The target is a DsrE family protein from Desulfonatronospira: MKEVTVLIRDPEQQYEGLRTSLGLLLHATGVNMVMLDHEIAQLDEAFEDNMGFLDEMEGERYSNNQANVDKYEFKPIDKEGIYELVKKSDIVIPF

The starting binder is a nanobody (VHH): QVQLQESGGGLVQAGGSLRLSCAASGNIYSINTAGWYRQAPGKEREFVAGIRRESTLYADSVKGRFTISRDNAKNTVYLQMNSLKPEDTAVYYCAARFIRLRPRYWGQGTQVTVSS

Predicted complex (target, then binder):
Amino acid sequence: MKEVTVLIRDPEQQYEGLRTSLGLLLHATGVNMVMLDHEIAQLDEAFEDNMGFLDEMEGERYSNNQANVDKYEFKPIDKEGIYELVKKSDIVIPF
Amino acid sequence: QVQLQESGGGLVQAGGSLRLSCAASGNIYSINTAGWYRQAPGKEREFVAGIRRESTLYADSVKGRFTISRDNAKNTVYLQMNSLKPEDTAVYYCAARFIRLRPRYWGQGTQVTVSS
């Protein structure tokens, strides 16, 4: 199992999606976390710190929402980019 | 010219404790994120513990036994290792990113050997 894409669309599950992404990285799994459609709904210190840990562990984080790109340094991604990530991943986990 | 220097490694009996230190020198900026990694012979380097502000993260294999901490005044990061097991034997590396510096810096590593 080499690469996982985590797709997070439900704003109420954004933190759980982030925590799952970190858990996967702890087990030597490559992770692409994609925050879809919605800006981070509740950005507190825990959320920020977990994003920092994701970055430290070389996880990748993308968003198609420009506020996330501009405010929180997500990498931009469009529908074709999401498709390519999904195609190359061994597992896709939706939230 | 930022450098990270680990210390505190050595030989210890199973069940024992060690405290590793990672001191940053030559830096102009405070530590942003820091962590400890380890590599046993013939294995890939693995994450052990990380710290960012007051938040910490641990690998499952060390949770409850190891504690990461930092002293911002000294630009030093610590790893307290309790209840050591032979499988903890590895070279331990510290890594850090500093505020306003782009690359992640690595120490040279310190050997920890746990005898049965």

The site of interest lies on the target's helices. Leu22, Leu26, Phe53 and Met57 offer nonpolar surface, Gly23 and Gly52 have no side chains, Glu45, Asp49 and Glu56 carry negative charge, and Arg19, His27 and Asn50 add other polar groups. Numbering is sequential along each chain and follows no antibody scheme. All structures and outcomes here are computed rather than measured. Each trial makes one or more substitutions in the running best, initially the starting nanobody, which cannot be placed on the target with confidence.

Trial 1 makes R53K+A59L in CDR2, where neither old residue has contacts that can be assigned. The predicted verdict is detrimental. The variant has no reliable placement either, so the effects of the two substitutions remain unexplained.

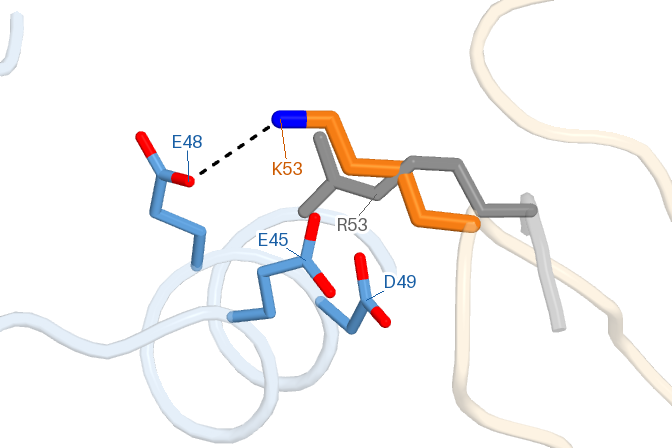
R53K is shown with target Glu45, Glu48 and Asp49, with the old side chain gray, the new one orange and target residues blue. Here and below, any dashes link polar atoms that lie close in one sampled model; the text follows the consensus of the predictions, so the two can differ.

Trial 2 makes R104Y in CDR3, exchanging an arginine of unknown contacts for an aromatic residue. With R104Y, the binder is expected to bind less avidly. Its position on the target stays uncertain, leaving no structural explanation.

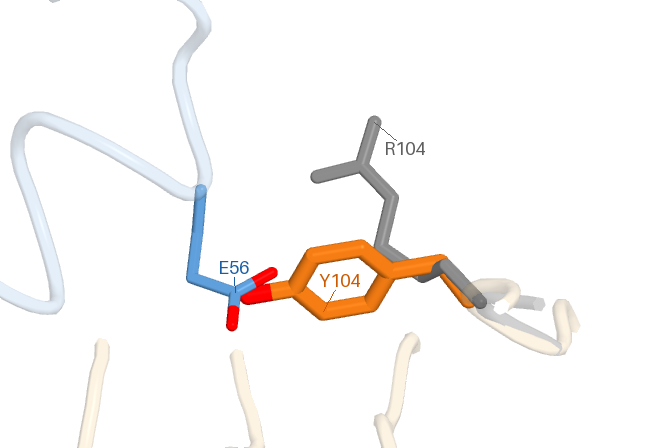
R104Y is shown with target Glu56, the old binder overlaid on the new pose.

Trial 3 makes T33Y+R104K, in CDR1 and CDR3, again with no known contacts for the old residues. Engineered into the running best, the pair tightens predicted binding and is carried forward. A defined complex emerges: binder Tyr33 rests against target Phe53 and Glu56, and binder Lys104 forms a salt bridge with that same glutamate. An aromatic ring and a positive charge plausibly suit this partly nonpolar, partly acidic patch, but neither substitution can be credited alone.

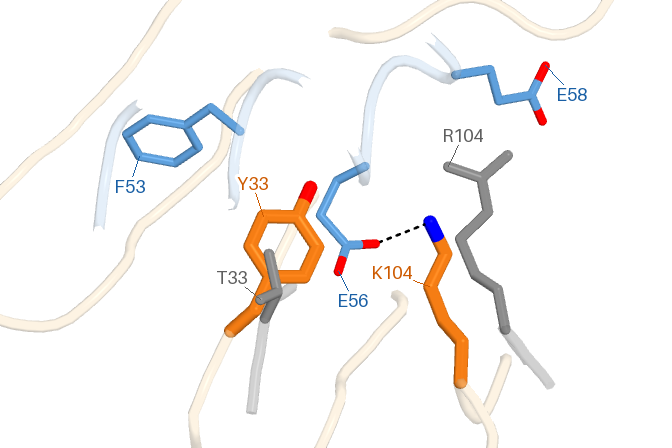
T33Y+R104K is shown with target Phe53, Glu56 and Glu58.

Trial 4 makes S55D in CDR2. Binder Ser55 hydrogen-bonds to target Asp49 and lies against both it and Phe53. The variant is computed to be worse, and its placement becomes unreliable. A likely cause is repulsion between the new carboxylate and target Asp49.

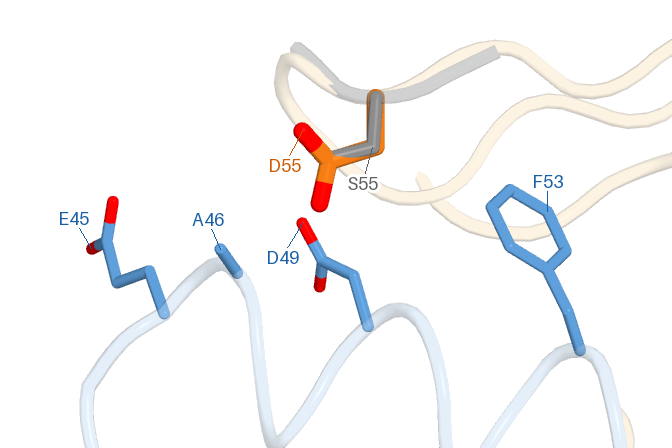
S55D is overlaid on the earlier pose, with target Glu45, Ala46, Asp49 and Phe53.

Trial 5 makes L57H in CDR2, where the leucine contacts target Leu26 and Phe53. With L57H, the modelled binder holds the target less avidly. Histidine keeps the contact with target Phe53 but loses Leu26. Binder Arg53 gains a salt bridge to target Glu45, while binder Arg52 parts from target Gly52 and binder Ser55 from target Asp49. The polar ring seems to fit this nonpolar patch less well, shifting the loop's other contacts.

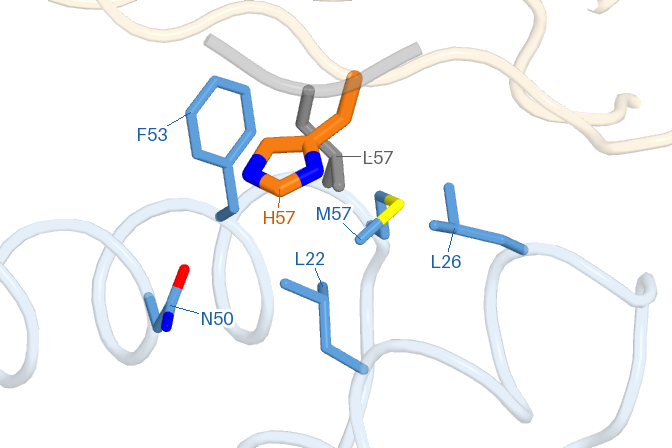
L57H is shown with target Leu22, Leu26, Phe53 and Met57.

Trial 6 makes L57F, replacing the same leucine beside target Leu26 and Phe53 with a nonpolar ring. The substitution greatly loosens predicted binding. No dependable complex remains, which suggests that hydrophobicity alone is insufficient here and that size or shape also matters.

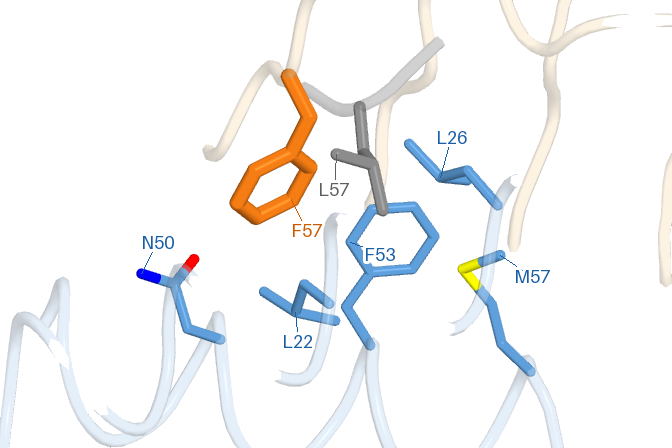
L57F is shown with target Leu22, Leu26, Phe53 and Met57.

Trial 7 makes R52Y in CDR2. Binder Arg52 lies along target Asp49, Gly52 and Phe53 and forms a salt bridge with the aspartate. The predicted verdict is strongly beneficial, and the variant becomes the running best. Binder Tyr52 gives up the salt bridge but covers the same residues and reaches target Glu56. Binder Ser55 switches its hydrogen bond from target Asp49 to Asn50, and binder Leu57 now also meets target Leu22. The flat ring may settle well over the helix surface left open by target Gly52, seating the whole loop better.

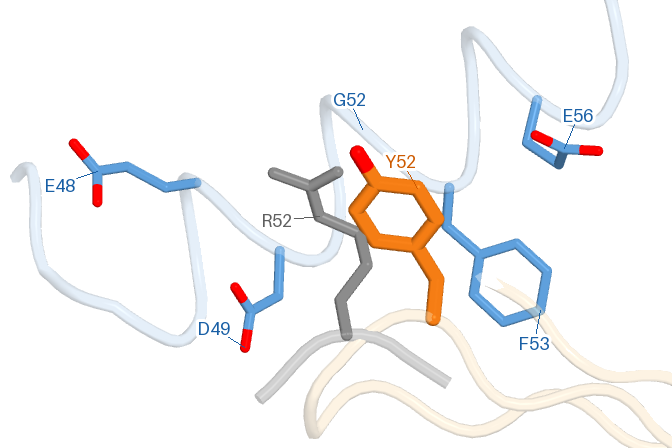
R52Y is shown with target Asp49, Gly52, Phe53 and Glu56.

Trial 8 makes Y52H at the tyrosine spanning target Asp49, Gly52, Phe53 and Glu56. With Y52H, the binder is expected to bind far less avidly. It can no longer be placed reliably, perhaps because the smaller, more polar ring cannot cover the same stretch of helix.

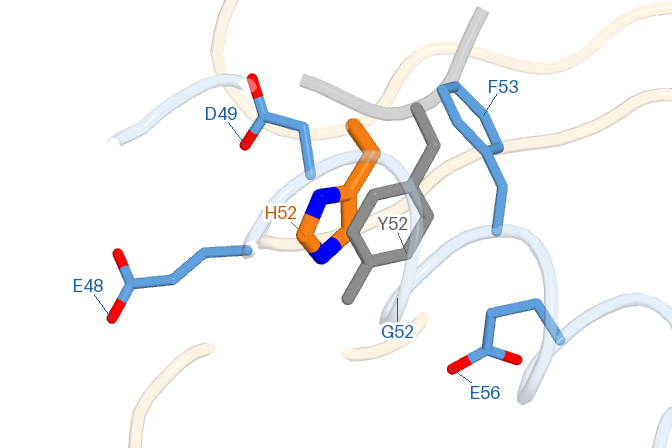
Y52H is shown with target Asp49, Gly52, Phe53 and Glu56.

Trial 9 makes Y33L in CDR1, where the tyrosine rests against target Phe53 and Glu56. In the running best, this substitution sharply weakens modelled binding and leaves the pose uncertain. Leucine probably lacks the reach and flat face of the ring. This supports a role for binder Tyr33 itself, though it does not reveal what Lys104 contributes.

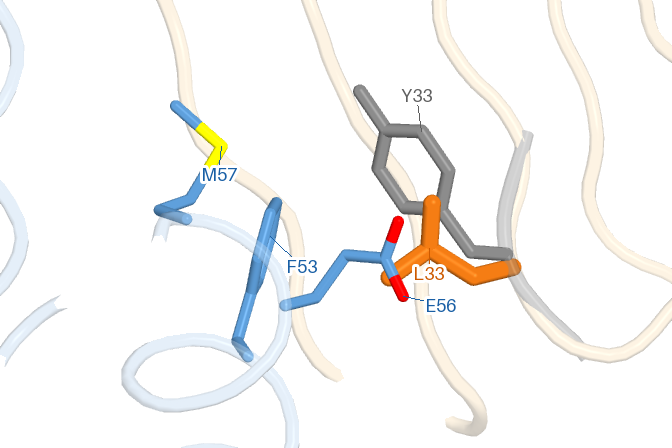
Y33L is overlaid on the earlier pose, with target Phe53, Glu56 and Met57.

Trial 10 makes L57I at the leucine that now contacts target Leu22, Leu26 and Phe53. The computed effect is strongly detrimental, with no trustworthy placement. Isoleucine is as large and as nonpolar as leucine but branches closer to the backbone, so shape is the likely difficulty.

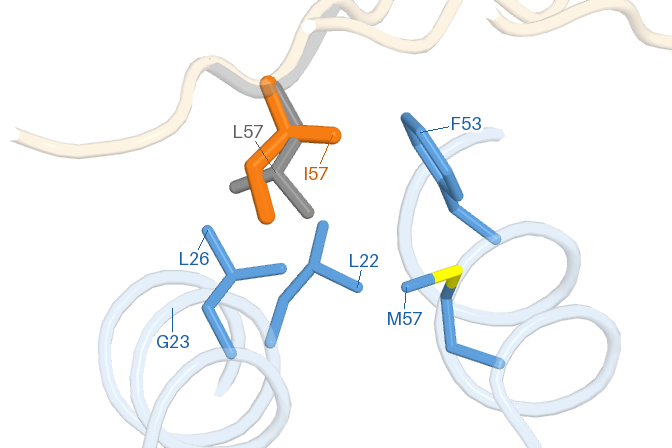
L57I is overlaid on the earlier pose, with target Leu22, Leu26 and Phe53.

Trial 11 makes L57Y, offering a phenol ring where leucine meets target Leu22, Leu26 and Phe53. With L57Y, predicted binding is far less avid, and the complex is poorly defined. As with phenylalanine, a rigid ring may not fit the space that leucine fills.

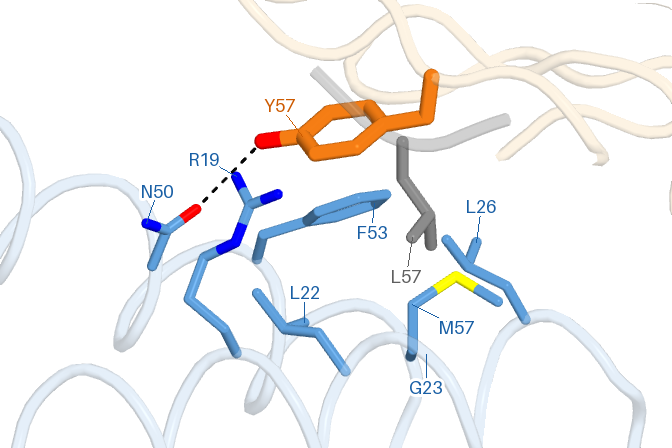
L57Y is shown with target Arg19, Leu22, Leu26 and Phe53.

Trial 12 makes I51V in CDR2, shortening a residue that only grazes target Phe53. Built into the running best, it loosens predicted binding greatly. Valine makes the same marginal contact, so the contacts do not explain the loss. One possibility is that isoleucine supports the loop from within the nanobody.

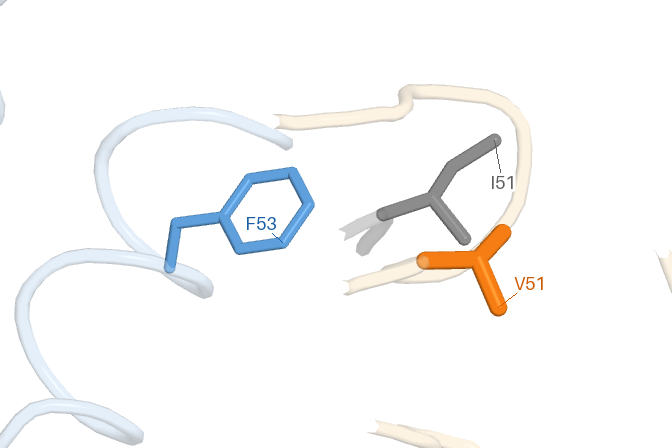
I51V is shown with target Phe53.

Trial 13 makes Y58H+R97N. Binder Tyr58 in CDR2 just brushes target Leu26, while binder Arg97 in CDR3 lies against target Glu56 and forms a salt bridge with it. The pair is predicted to be very harmful, and the binder's position becomes unclear. Losing the positive charge opposite target Glu56 is a plausible cause, but Y58H may also contribute.

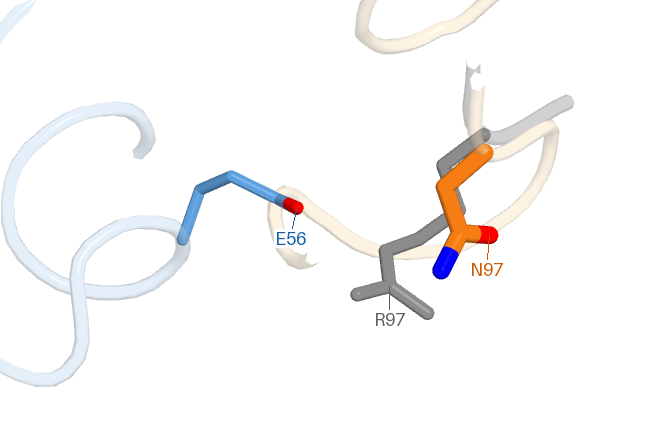
R97N is overlaid on the earlier pose, with target Glu56.

Trial 14 makes G50V+S55A in CDR2. Binder Gly50 has only a glancing contact with target Phe53, while binder Ser55 sits against target Asp49 and Asn50 and hydrogen-bonds to the latter. With this pair, the binder is expected to hold the target far less avidly. No reliable pose is found. Valine could crowd the space at the glycine, and alanine removes a hydrogen-bonding hydroxyl; either or both may be responsible.

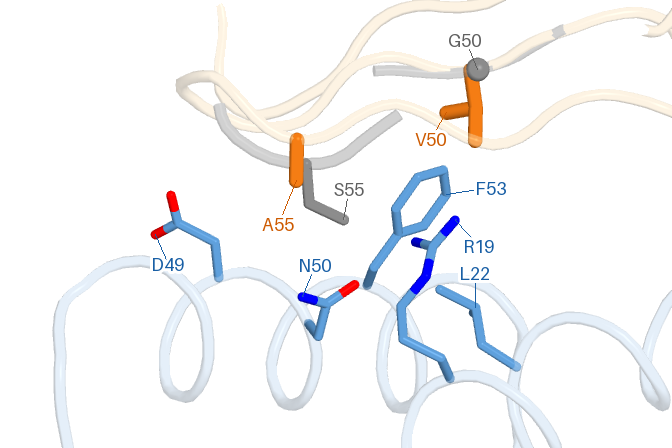
G50V+S55A is overlaid on the earlier pose, with target Asp49, Asn50 and Phe53.

Trial 15 makes G50D+S55V, replacing the same glycine near target Phe53 and the serine bonded to target Asn50. Together they greatly weaken computed binding, and the placement is again uncertain. Both pairs tried here add bulk at binder position 50 and remove the hydroxyl at 55, so the two explanations remain entangled.

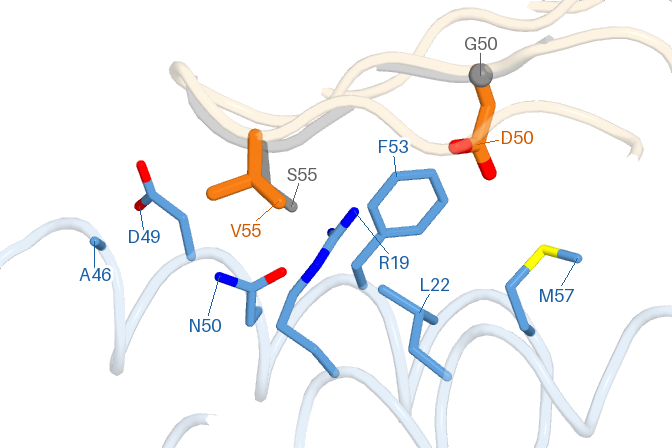
G50D+S55V is overlaid on the earlier pose, with target Asp49, Asn50, Phe53 and Met57.

Trial 16 makes R97P alone, at the arginine paired with target Glu56. The predicted verdict is strongly detrimental, and no well-defined complex survives. The result fits a need for the salt bridge, although proline also restricts the backbone and could distort the base of CDR3.

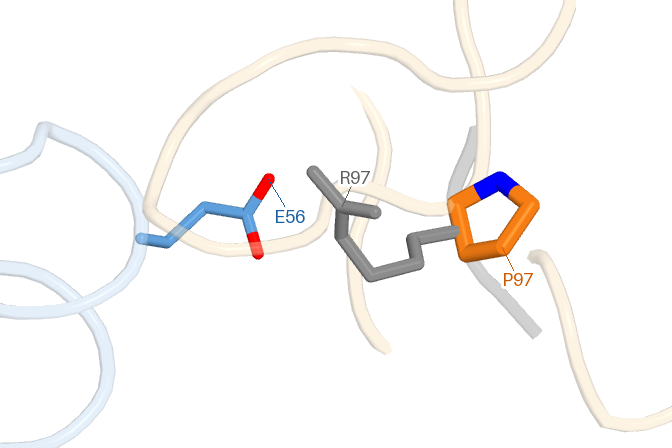
R97P is overlaid on the earlier pose, with target Glu56.

Trial 17 makes E54D in CDR2, where the glutamate has a backbone hydrogen bond to target Asp49. With E54D, the modelled binder is far less avid. The new aspartate keeps no consistent contact with the target. Its shorter side chain holds the negative charge closer to the backbone, where it may repel target Asp49 or alter the turn.

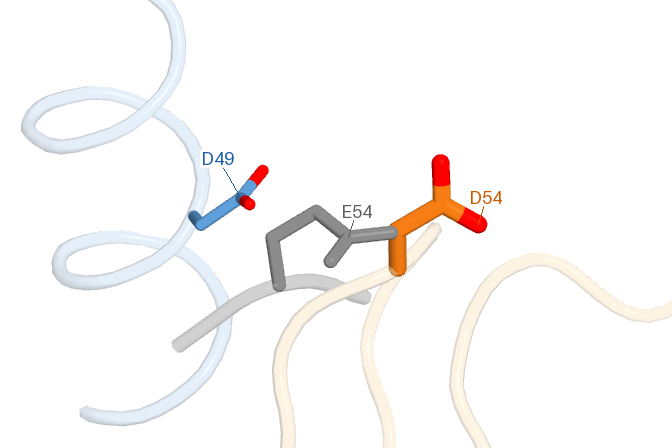
E54D is shown with target Asp49.

Trial 18 makes E54S at the same glutamate, whose backbone bonds to target Asp49. Engineered into the running best, it tightens predicted binding and is kept. Binder Ser54 retains the backbone bond and adds a side-chain hydrogen bond to target Asp49. A small neutral donor probably suits this acidic neighbour better than either negatively charged residue.

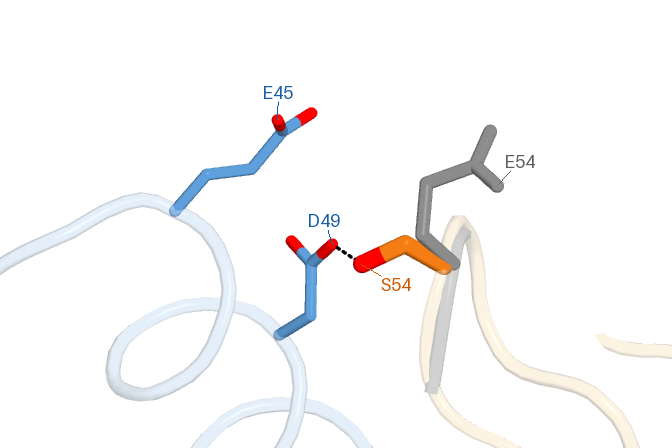
E54S is shown with target Glu45 and Asp49.

Trial 19 makes R53G+L57R. Binder Arg53 leans on target Asp49, and binder Leu57 on target Leu22, Leu26 and Phe53. The computed verdict is strongly detrimental, with no dependable pose. A charge in that nonpolar patch is a likely liability, though the glycine also removes a side chain and may make the loop more flexible.

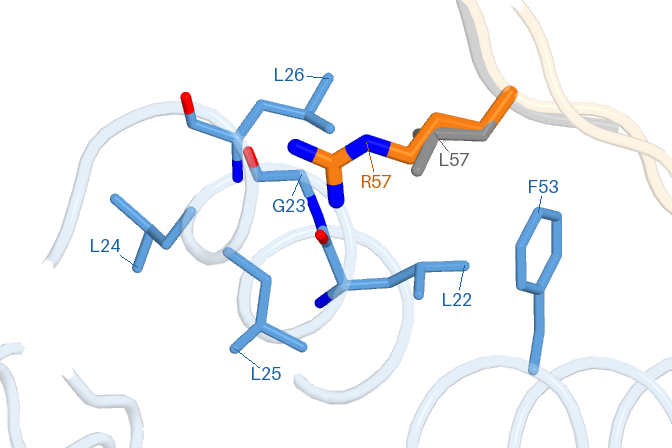
L57R is overlaid on the earlier pose, with target Leu22, Leu26 and Phe53.

The overall best is the design from trial 18, carrying T33Y+R52Y+E54S+R104K: QVQLQESGGGLVQAGGSLRLSCAASGNIYSINYAGWYRQAPGKEREFVAGIYRSSTLYADSVKGRFTISRDNAKNTVYLQMNSLKPEDTAVYYCAARFIRLRPKYWGQGTQVTVSS

It is predicted to bind far better than the starting nanobody, and its interface is modelled with confidence.

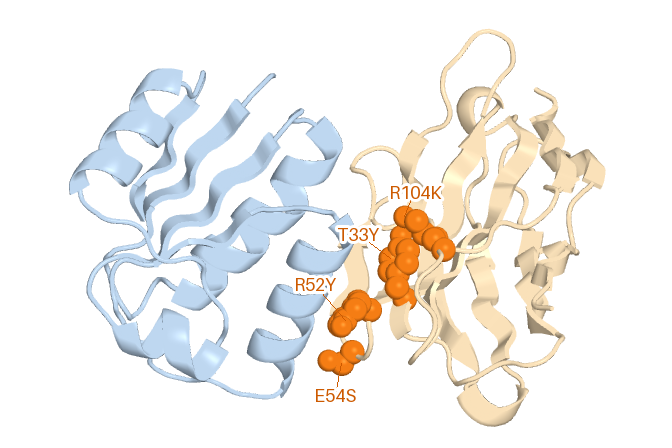
The whole final complex is shown with the target pale blue, the binder pale orange and the side chains that differ from the start as orange spheres.

Against this target, the predictions favor a binder that lays aromatic rings around target Phe53 and meets the nearby acids with hydrogen-bond donors or positive charge. Tyrosines at binder positions 33 and 52 both contact target Phe53 and Glu56, and Tyr52 is preferred even over an arginine that makes a salt bridge. At binder position 57, leucine fits against target Leu22, Leu26 and Phe53 and outperforms every replacement tried.

On the polar side, the predictions favor serine at binder positions 54 and 55, bonding to target Asp49 and Asn50 respectively, and arginine at 97, paired with target Glu56. Binder Lys104 is retained, but its salt bridge is not among the final contacts and its own value is unresolved. The interface is completed by binder Arg53 against target Asp49, the backbone of binder Thr56 bonded to target Arg19, and the binder's framework, with Phe47 against target Leu26 and Met57 and Asp60 bonded to target His27. None of these supporting positions is tested alone.

The predictions disfavor acidic side chains at binder positions 54 and 55, rings or isoleucine at 57, leucine at 33, histidine at 52 and proline at 97. They also favor keeping binder Ile51 and, less certainly, Gly50, although both scarcely reach the target. Even conservative substitutions in CDR2 can carry a large predicted cost, so side-chain shape deserves as much attention as chemical class.